A phenylalanine stood out at the binding site on the DUF6314 domain-containing protein from Bordetella: set on a strand, it met two consecutive loop residues of the starting 76-residue minibinder. All structures and binding effects here were predicted by computation, and none was measured.

Target sequence, possibly one domain of the protein: MMNPSADPQARSRQAEGGWSAPNVLGRLSGAWTFERGISNQANMTGRARFLPGQGDHLRYEESGTLILPTGQAIQAHRSYLYFALENGFSVWFDEPEPRLFHEVRLAAAGDVLRGAATHPCGRDQYDTVYEFRPDGSFLIRHDVKGPRKDYVSVTVFRRDESPSAPGDLSPDGFGQPSA

Starting binder: MPSPEDEAVERLEAAKDDPEKFAAALAEFLALLSPNVPSTPEGMAKIKVYQDKNDPDVIYIQLPDGIKFNVLPLLQ

That phenylalanine was the target's Phe93, touched by the binder's Pro35 and Asn36. The binder's first two helices lay against target residues including Leu68, Pro69 and Ile74, and its third strand met Ala76. Each variant was compared with the baseline, the best design up to that point. Edited residues always belonged to the binder.

The first variant changed phenylalanine 29 to leucine and asparagine 36 to glycine, and it scored about level with the baseline. In the second helix, Phe29 had covered the target's Leu68 and Pro69, whereas leucine only grazed Leu68. In the loop, Gly36 gave up contact with Phe93 but made a backbone hydrogen bond to the target's Arg99. A loss and a gain may have cancelled, and neither edit was kept.

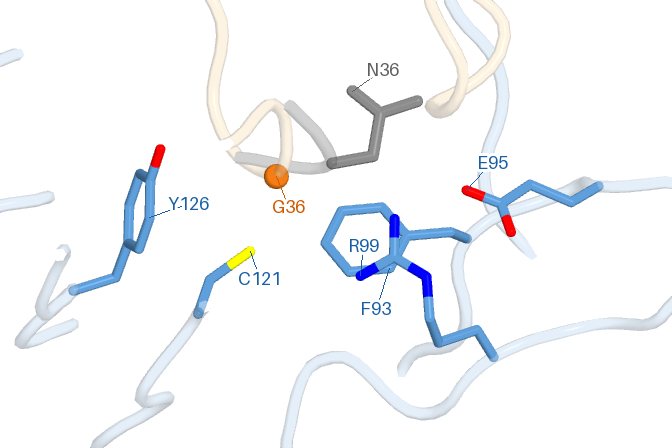
Asparagine 36 to glycine near the target's Phe93 and Arg99, with the old side chain gray, the new one orange and target residues blue. Here and below, any dashes link polar atoms that lie close in one sampled model; the text counts only contacts that most of the models share.

Changing isoleucine 67 to alanine and leucine 72 to arginine gave a design superior by the score. Ile67, on the third strand, had made no lasting target contact, but alanine settled against the target's Arg78. Arg72, in the following loop, lost leucine's contact with the target's Gln75. The binder's Pro35 also gained a backbone hydrogen bond to His119. The smaller alanine may have let the strand approach, though neither edit was tested alone. Both were carried forward.

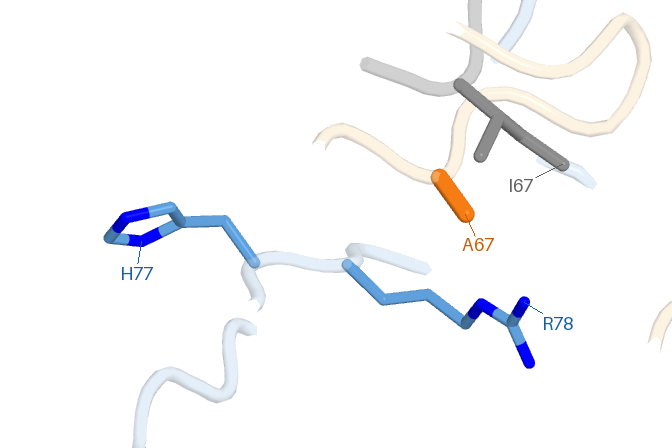
Isoleucine 67 to alanine beside the target's His77 and Arg78, with the old binder laid onto the new pose.

Next came phenylalanine 22 to glutamine with proline 35 to methionine, which was inferior by the score. Position 22, in the second helix, lost its contact with the target's Gln72. Met35 kept proline's aromatic partners, the target's Phe93, Phe101 and Tyr126, and reached His142 and Val144, but lost the bond to His119. Either edit could have been responsible, and both were dropped.

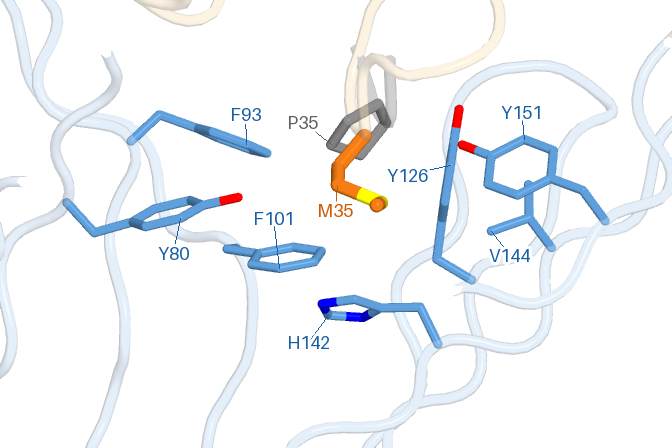
Proline 35 to methionine among the target's Phe93, Phe101, Tyr126, His142 and Val144.

The score also rated phenylalanine 69 to lysine inferior. From the third strand, the ring had rested on the target's Ile74 and Ala76, while lysine merely brushed His77. The binder's Pro35, Asp65 and Ala67 each lost a contact too. A flexible, charged chain was probably a poor cover for that nonpolar patch, and Phe69 stayed.

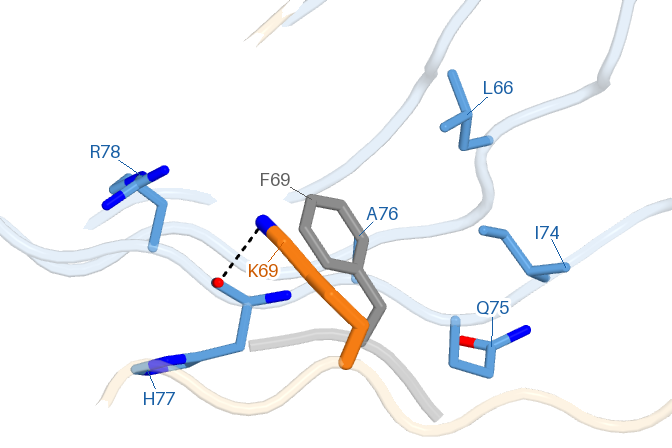
Phenylalanine 69 to lysine near the target's Ile74, Ala76 and His77.

Leucine 26 to methionine, together with proline 35 to valine, proved far inferior by the score. Leu26, in the second helix, had lain against the target's Leu68 and Ile74, and Pro35 against the three aromatic rings. The variant could not be placed reliably on the target, so there were no new contacts to interpret. Disturbing two nonpolar anchors at once may have been too much, and the baseline stood.

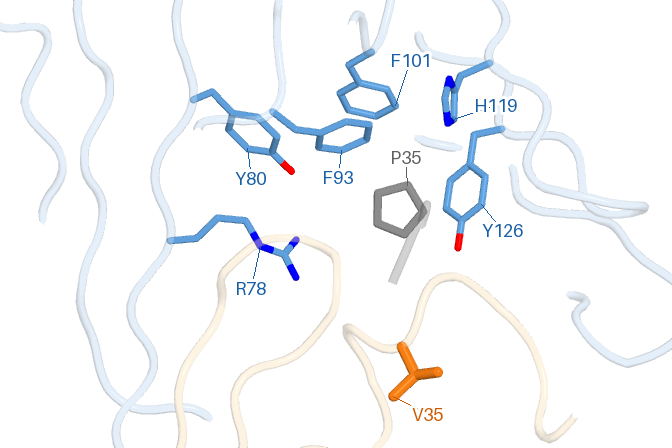
Proline 35 to valine near the target's Phe93, Phe101 and Tyr126, with the variant laid onto the earlier design's pose.

Asparagine 36 to glycine, now on its own, was superior by the score and entered the baseline. Contact with the target's Phe93 again gave way to a backbone hydrogen bond with Arg99. The binder's Ser34 gained a hydrogen bond to the target's Arg78, although Ala67 lost touch with that arginine. Glycine tolerates backbone angles that other residues resist, which may have helped the loop fit. The result hinted that Leu29 had offset this benefit earlier, but the baseline had also changed since then.

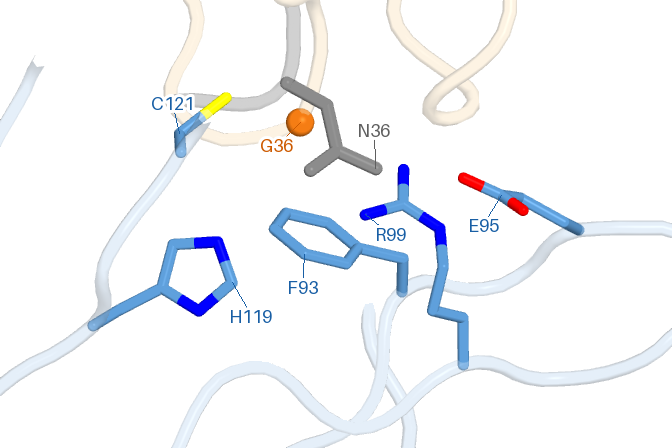
Asparagine 36 to glycine with the target's Phe93, Glu95 and Arg99.

A variant combining leucine 12 to tryptophan and phenylalanine 22 to methionine came out inferior by the score. Leu12, in the first helix, had only skimmed the target's Thr70, and the much larger tryptophan did no more than skim Thr70 and Gln72. Met22 lost the contact with Gln72, while the binder's Glu13 and Leu26 parted from Thr70 and Ile74, respectively. The helices apparently sat less snugly, and neither edit was retained.

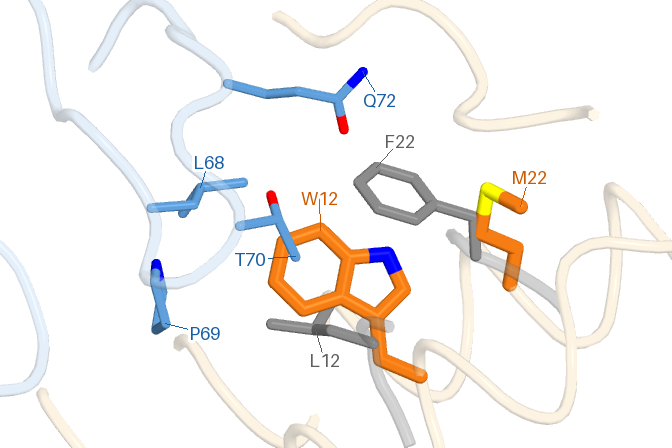
Leucine 12 to tryptophan and phenylalanine 22 to methionine near the target's Thr70 and Gln72.

With leucine 30 to valine, the score was essentially unchanged. Leucine had reached from the second helix to the target's Ile74, and the shorter valine made only glancing contact with Leu66 and Ile74. That contact seemed to matter little, and the baseline kept leucine.

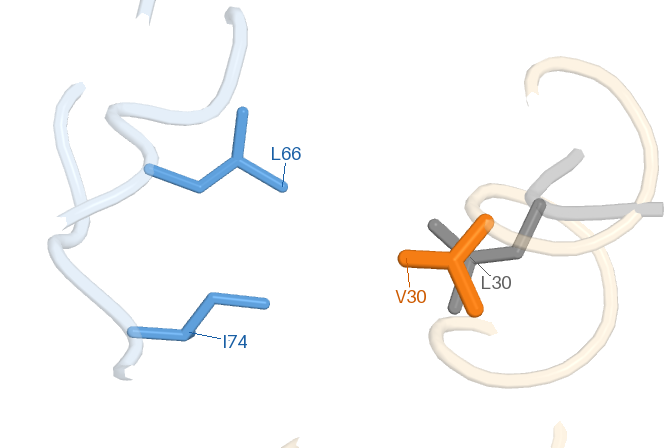
Leucine 30 to valine beside the target's Leu66 and Ile74.

Phenylalanine 22 to aspartate was inferior by the score and was discarded. Like glutamine and methionine before it, aspartate failed to hold the target's Gln72, and the binder's Asn70 also lost side-chain contact with Gln75. This single edit showed that position 22 mattered in itself. Because polar and nonpolar replacements alike appeared in inferior variants, the ring's size and shape may have been what counted.

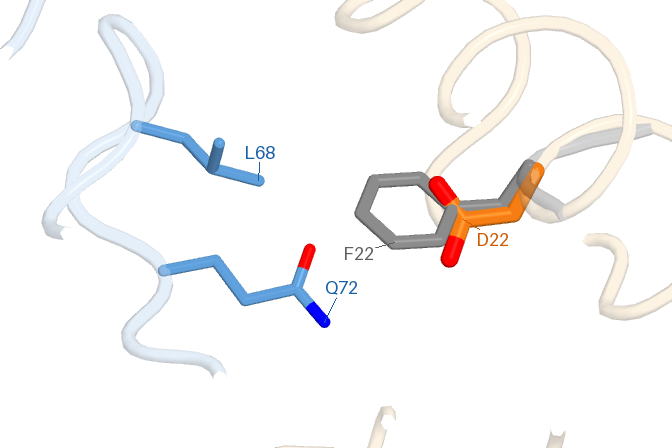
Phenylalanine 22 to aspartate near the target's Leu68 and Gln72.

The pairing of serine 39 to methionine and asparagine 70 to lysine was superior by the score. In the loop, Ser39 had hydrogen-bonded to the target's Asp124 and Lys149, whereas methionine lay along Arg148 and Lys149. On the third strand, Lys70 preserved the backbone pairing with the target's Gln75 while its side chain moved to Phe174. The binder's Tyr50 also gained contact with Pro177. Lysine and arginine have long hydrocarbon stems, so both edits plausibly added nonpolar contact. They were adopted together, with their separate contributions unknown.

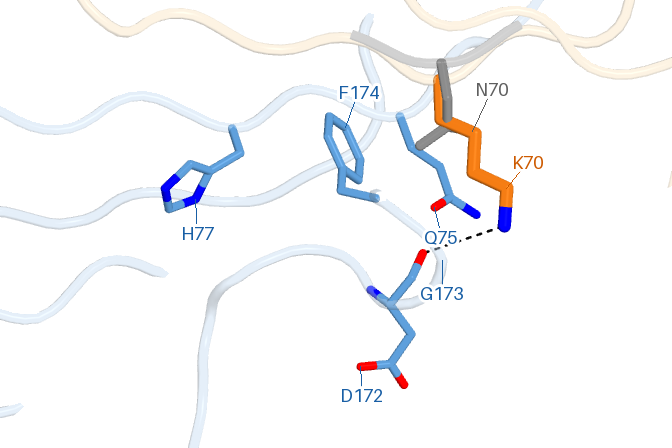
Asparagine 70 to lysine with the target's Gln75 and Phe174.

Glutamate 5 to lysine plus aspartate 65 to alanine left the score about where it had been. In the first helix, Lys5 kept glutamate's contact with the target's Gln41 and its hydrogen bond to the Asp150 backbone, but lost packing against residues 149 to 151. In a loop, Ala65 stayed on Phe93 and exchanged a salt bridge with the target's Arg78 for backbone hydrogen bonds to Arg78 and Glu95. Other hydrogen bonds came and went, perhaps balancing out, and the edits were not kept.

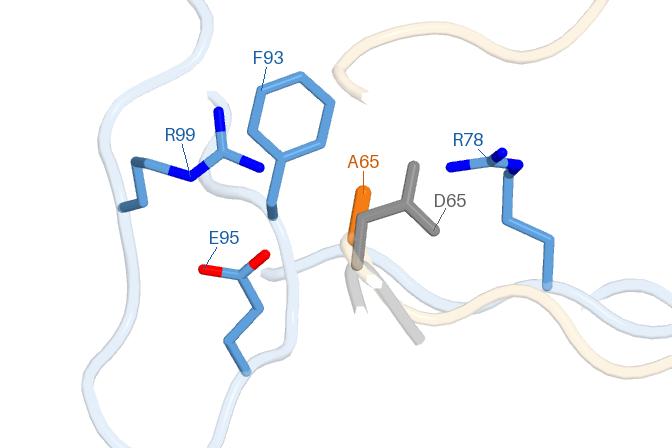
Aspartate 65 to alanine among the target's Arg78, Phe93 and Glu95.

Nor did aspartate 6 to glutamate appreciably move the score. Asp6, in the first helix, had hydrogen-bonded to the target's Gln41, which the longer glutamate only brushed. The bond appeared dispensable, though the baseline retained aspartate.

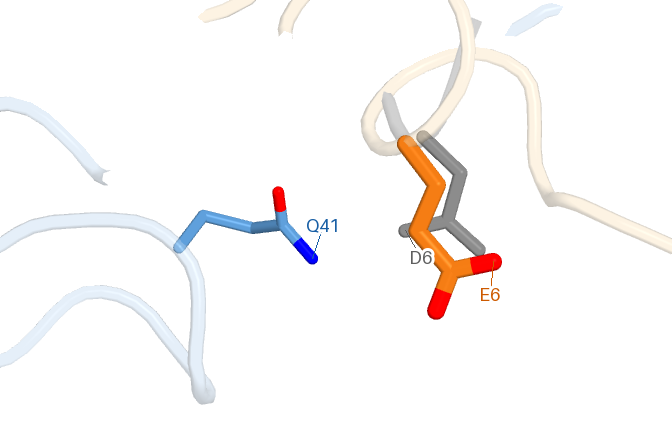
Aspartate 6 to glutamate beside the target's Gln41.

Valine 9 to methionine yielded a variant superior by the score, which became the baseline. From the first helix, valine had reached only the target's Pro69, while methionine covered Leu68 as well. The binder's Pro4 and Val37 gained contacts with Lys149, but Leu26, Phe29 and Leu30 each lost one on the nonpolar patch. The longer side chain may have taken over some of the second helix's work.

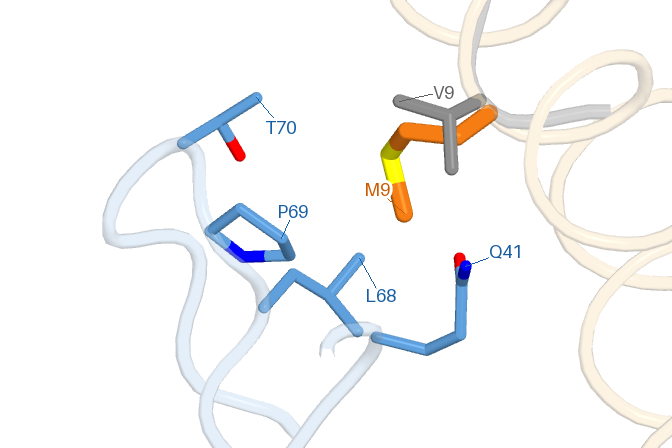
Valine 9 to methionine against the target's Leu68 and Pro69.

By the score, proline 35 to glutamate was inferior. Glutamate kept the target's three aromatic partners and added a salt bridge to Arg78 and a hydrogen bond to Tyr80, while the binder's Ser34 lost its bond to Arg78. The new bonds may not have repaid the cost of burying a charge. Losing proline's rigidity offered a broader possible explanation, which also fitted the methionine and valine variants. Proline remained.

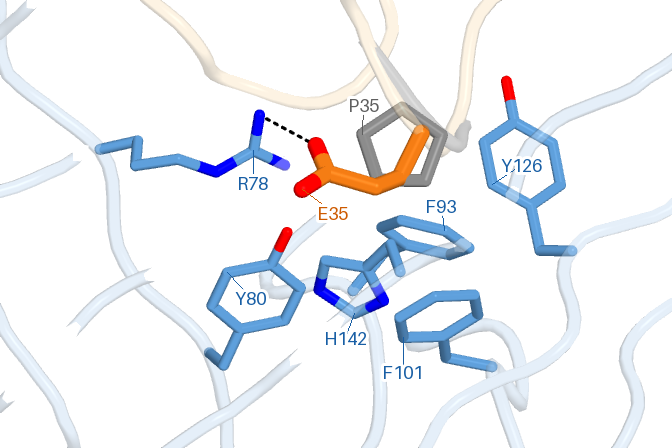
Proline 35 to glutamate among the target's Arg78, Tyr80, Phe93, Phe101 and Tyr126.

Changing glycine 36 to glutamine likewise gave an inferior score. Glutamine leaned on the target's Phe93 and Arg99 but lost the backbone hydrogen bond to Arg99, and the binder's Ala31 and Met39 lost theirs to Lys149 and Arg148. As with asparagine, a side chain here seemed to hinder the loop's fit, so glycine was kept.

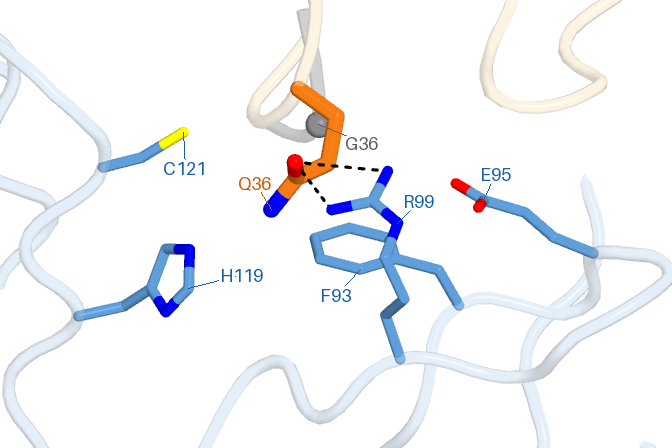
Glycine 36 to glutamine near the target's Phe93 and Arg99.

Proline 35 to glutamate, accompanied by lysine 68 to leucine, was inferior by the score and was set aside. Glu35 again bonded to the target's Arg78 and Tyr80, now adding His142, and Ser34 again lost its bond to Arg78. On the third strand, Leu68 of the binder matched lysine's backbone pairing with the target's His77 and its contact with Phe174. The proline replacement was the likelier cause, having been inferior alone.

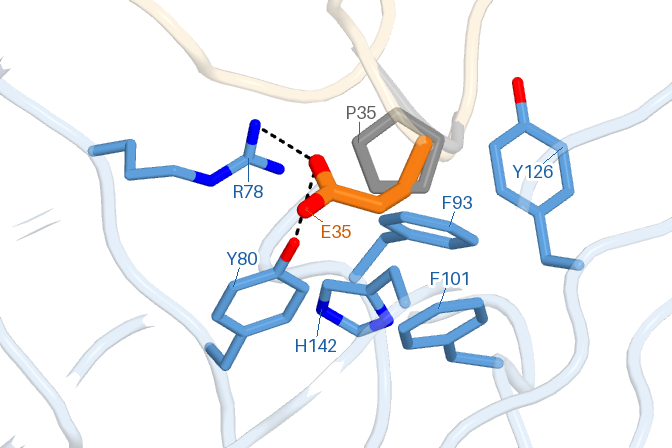
Proline 35 to glutamate with the target's Arg78, Tyr80, Phe93 and His142.

The best design overall was the methionine 9 variant, which also carried Gly36, Met39, Ala67, Lys70 and Arg72. It was far superior to the starting binder by the score, and its interface was predicted with confidence.

Final binder: MPSPEDEAMERLEAAKDDPEKFAAALAEFLALLSPGVPMTPEGMAKIKVYQDKNDPDVIYIQLPDGAKFKVRPLLQ

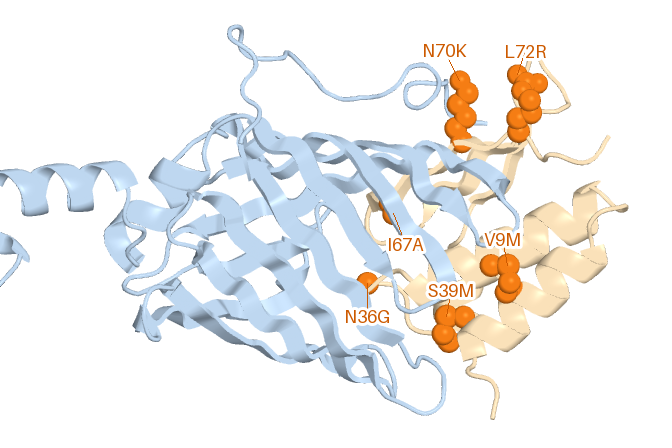
The whole final complex, with the target pale blue, the binder pale orange and side chains that differ from the start as orange spheres.

The predictions favored a binder loop with rigid proline at position 35 against the target's Phe93, Phe101 and Tyr126, followed by glycine at 36, whose backbone bonded to Arg99. On the target's Leu68, Pro69 and Ile74 they favored nonpolar cover, with a long methionine at binder position 9 and the retained Leu26 and Phe29. They also favored phenylalanine at 22, although it had no steady target contact in the final model.

The binder's third strand paired with the target's Gln75 and His77, and the predictions preferred an aromatic ring at position 69 over Ile74 and Ala76. Ala67 with Arg72, and Met39 with Lys70, were supported only as pairs. Binder positions 6 and 30 tolerated conservative edits. The predictions argued against charged replacements at 22, 35 and 69, and against asparagine or glutamine at 36, even where the new side chain touched more of the target.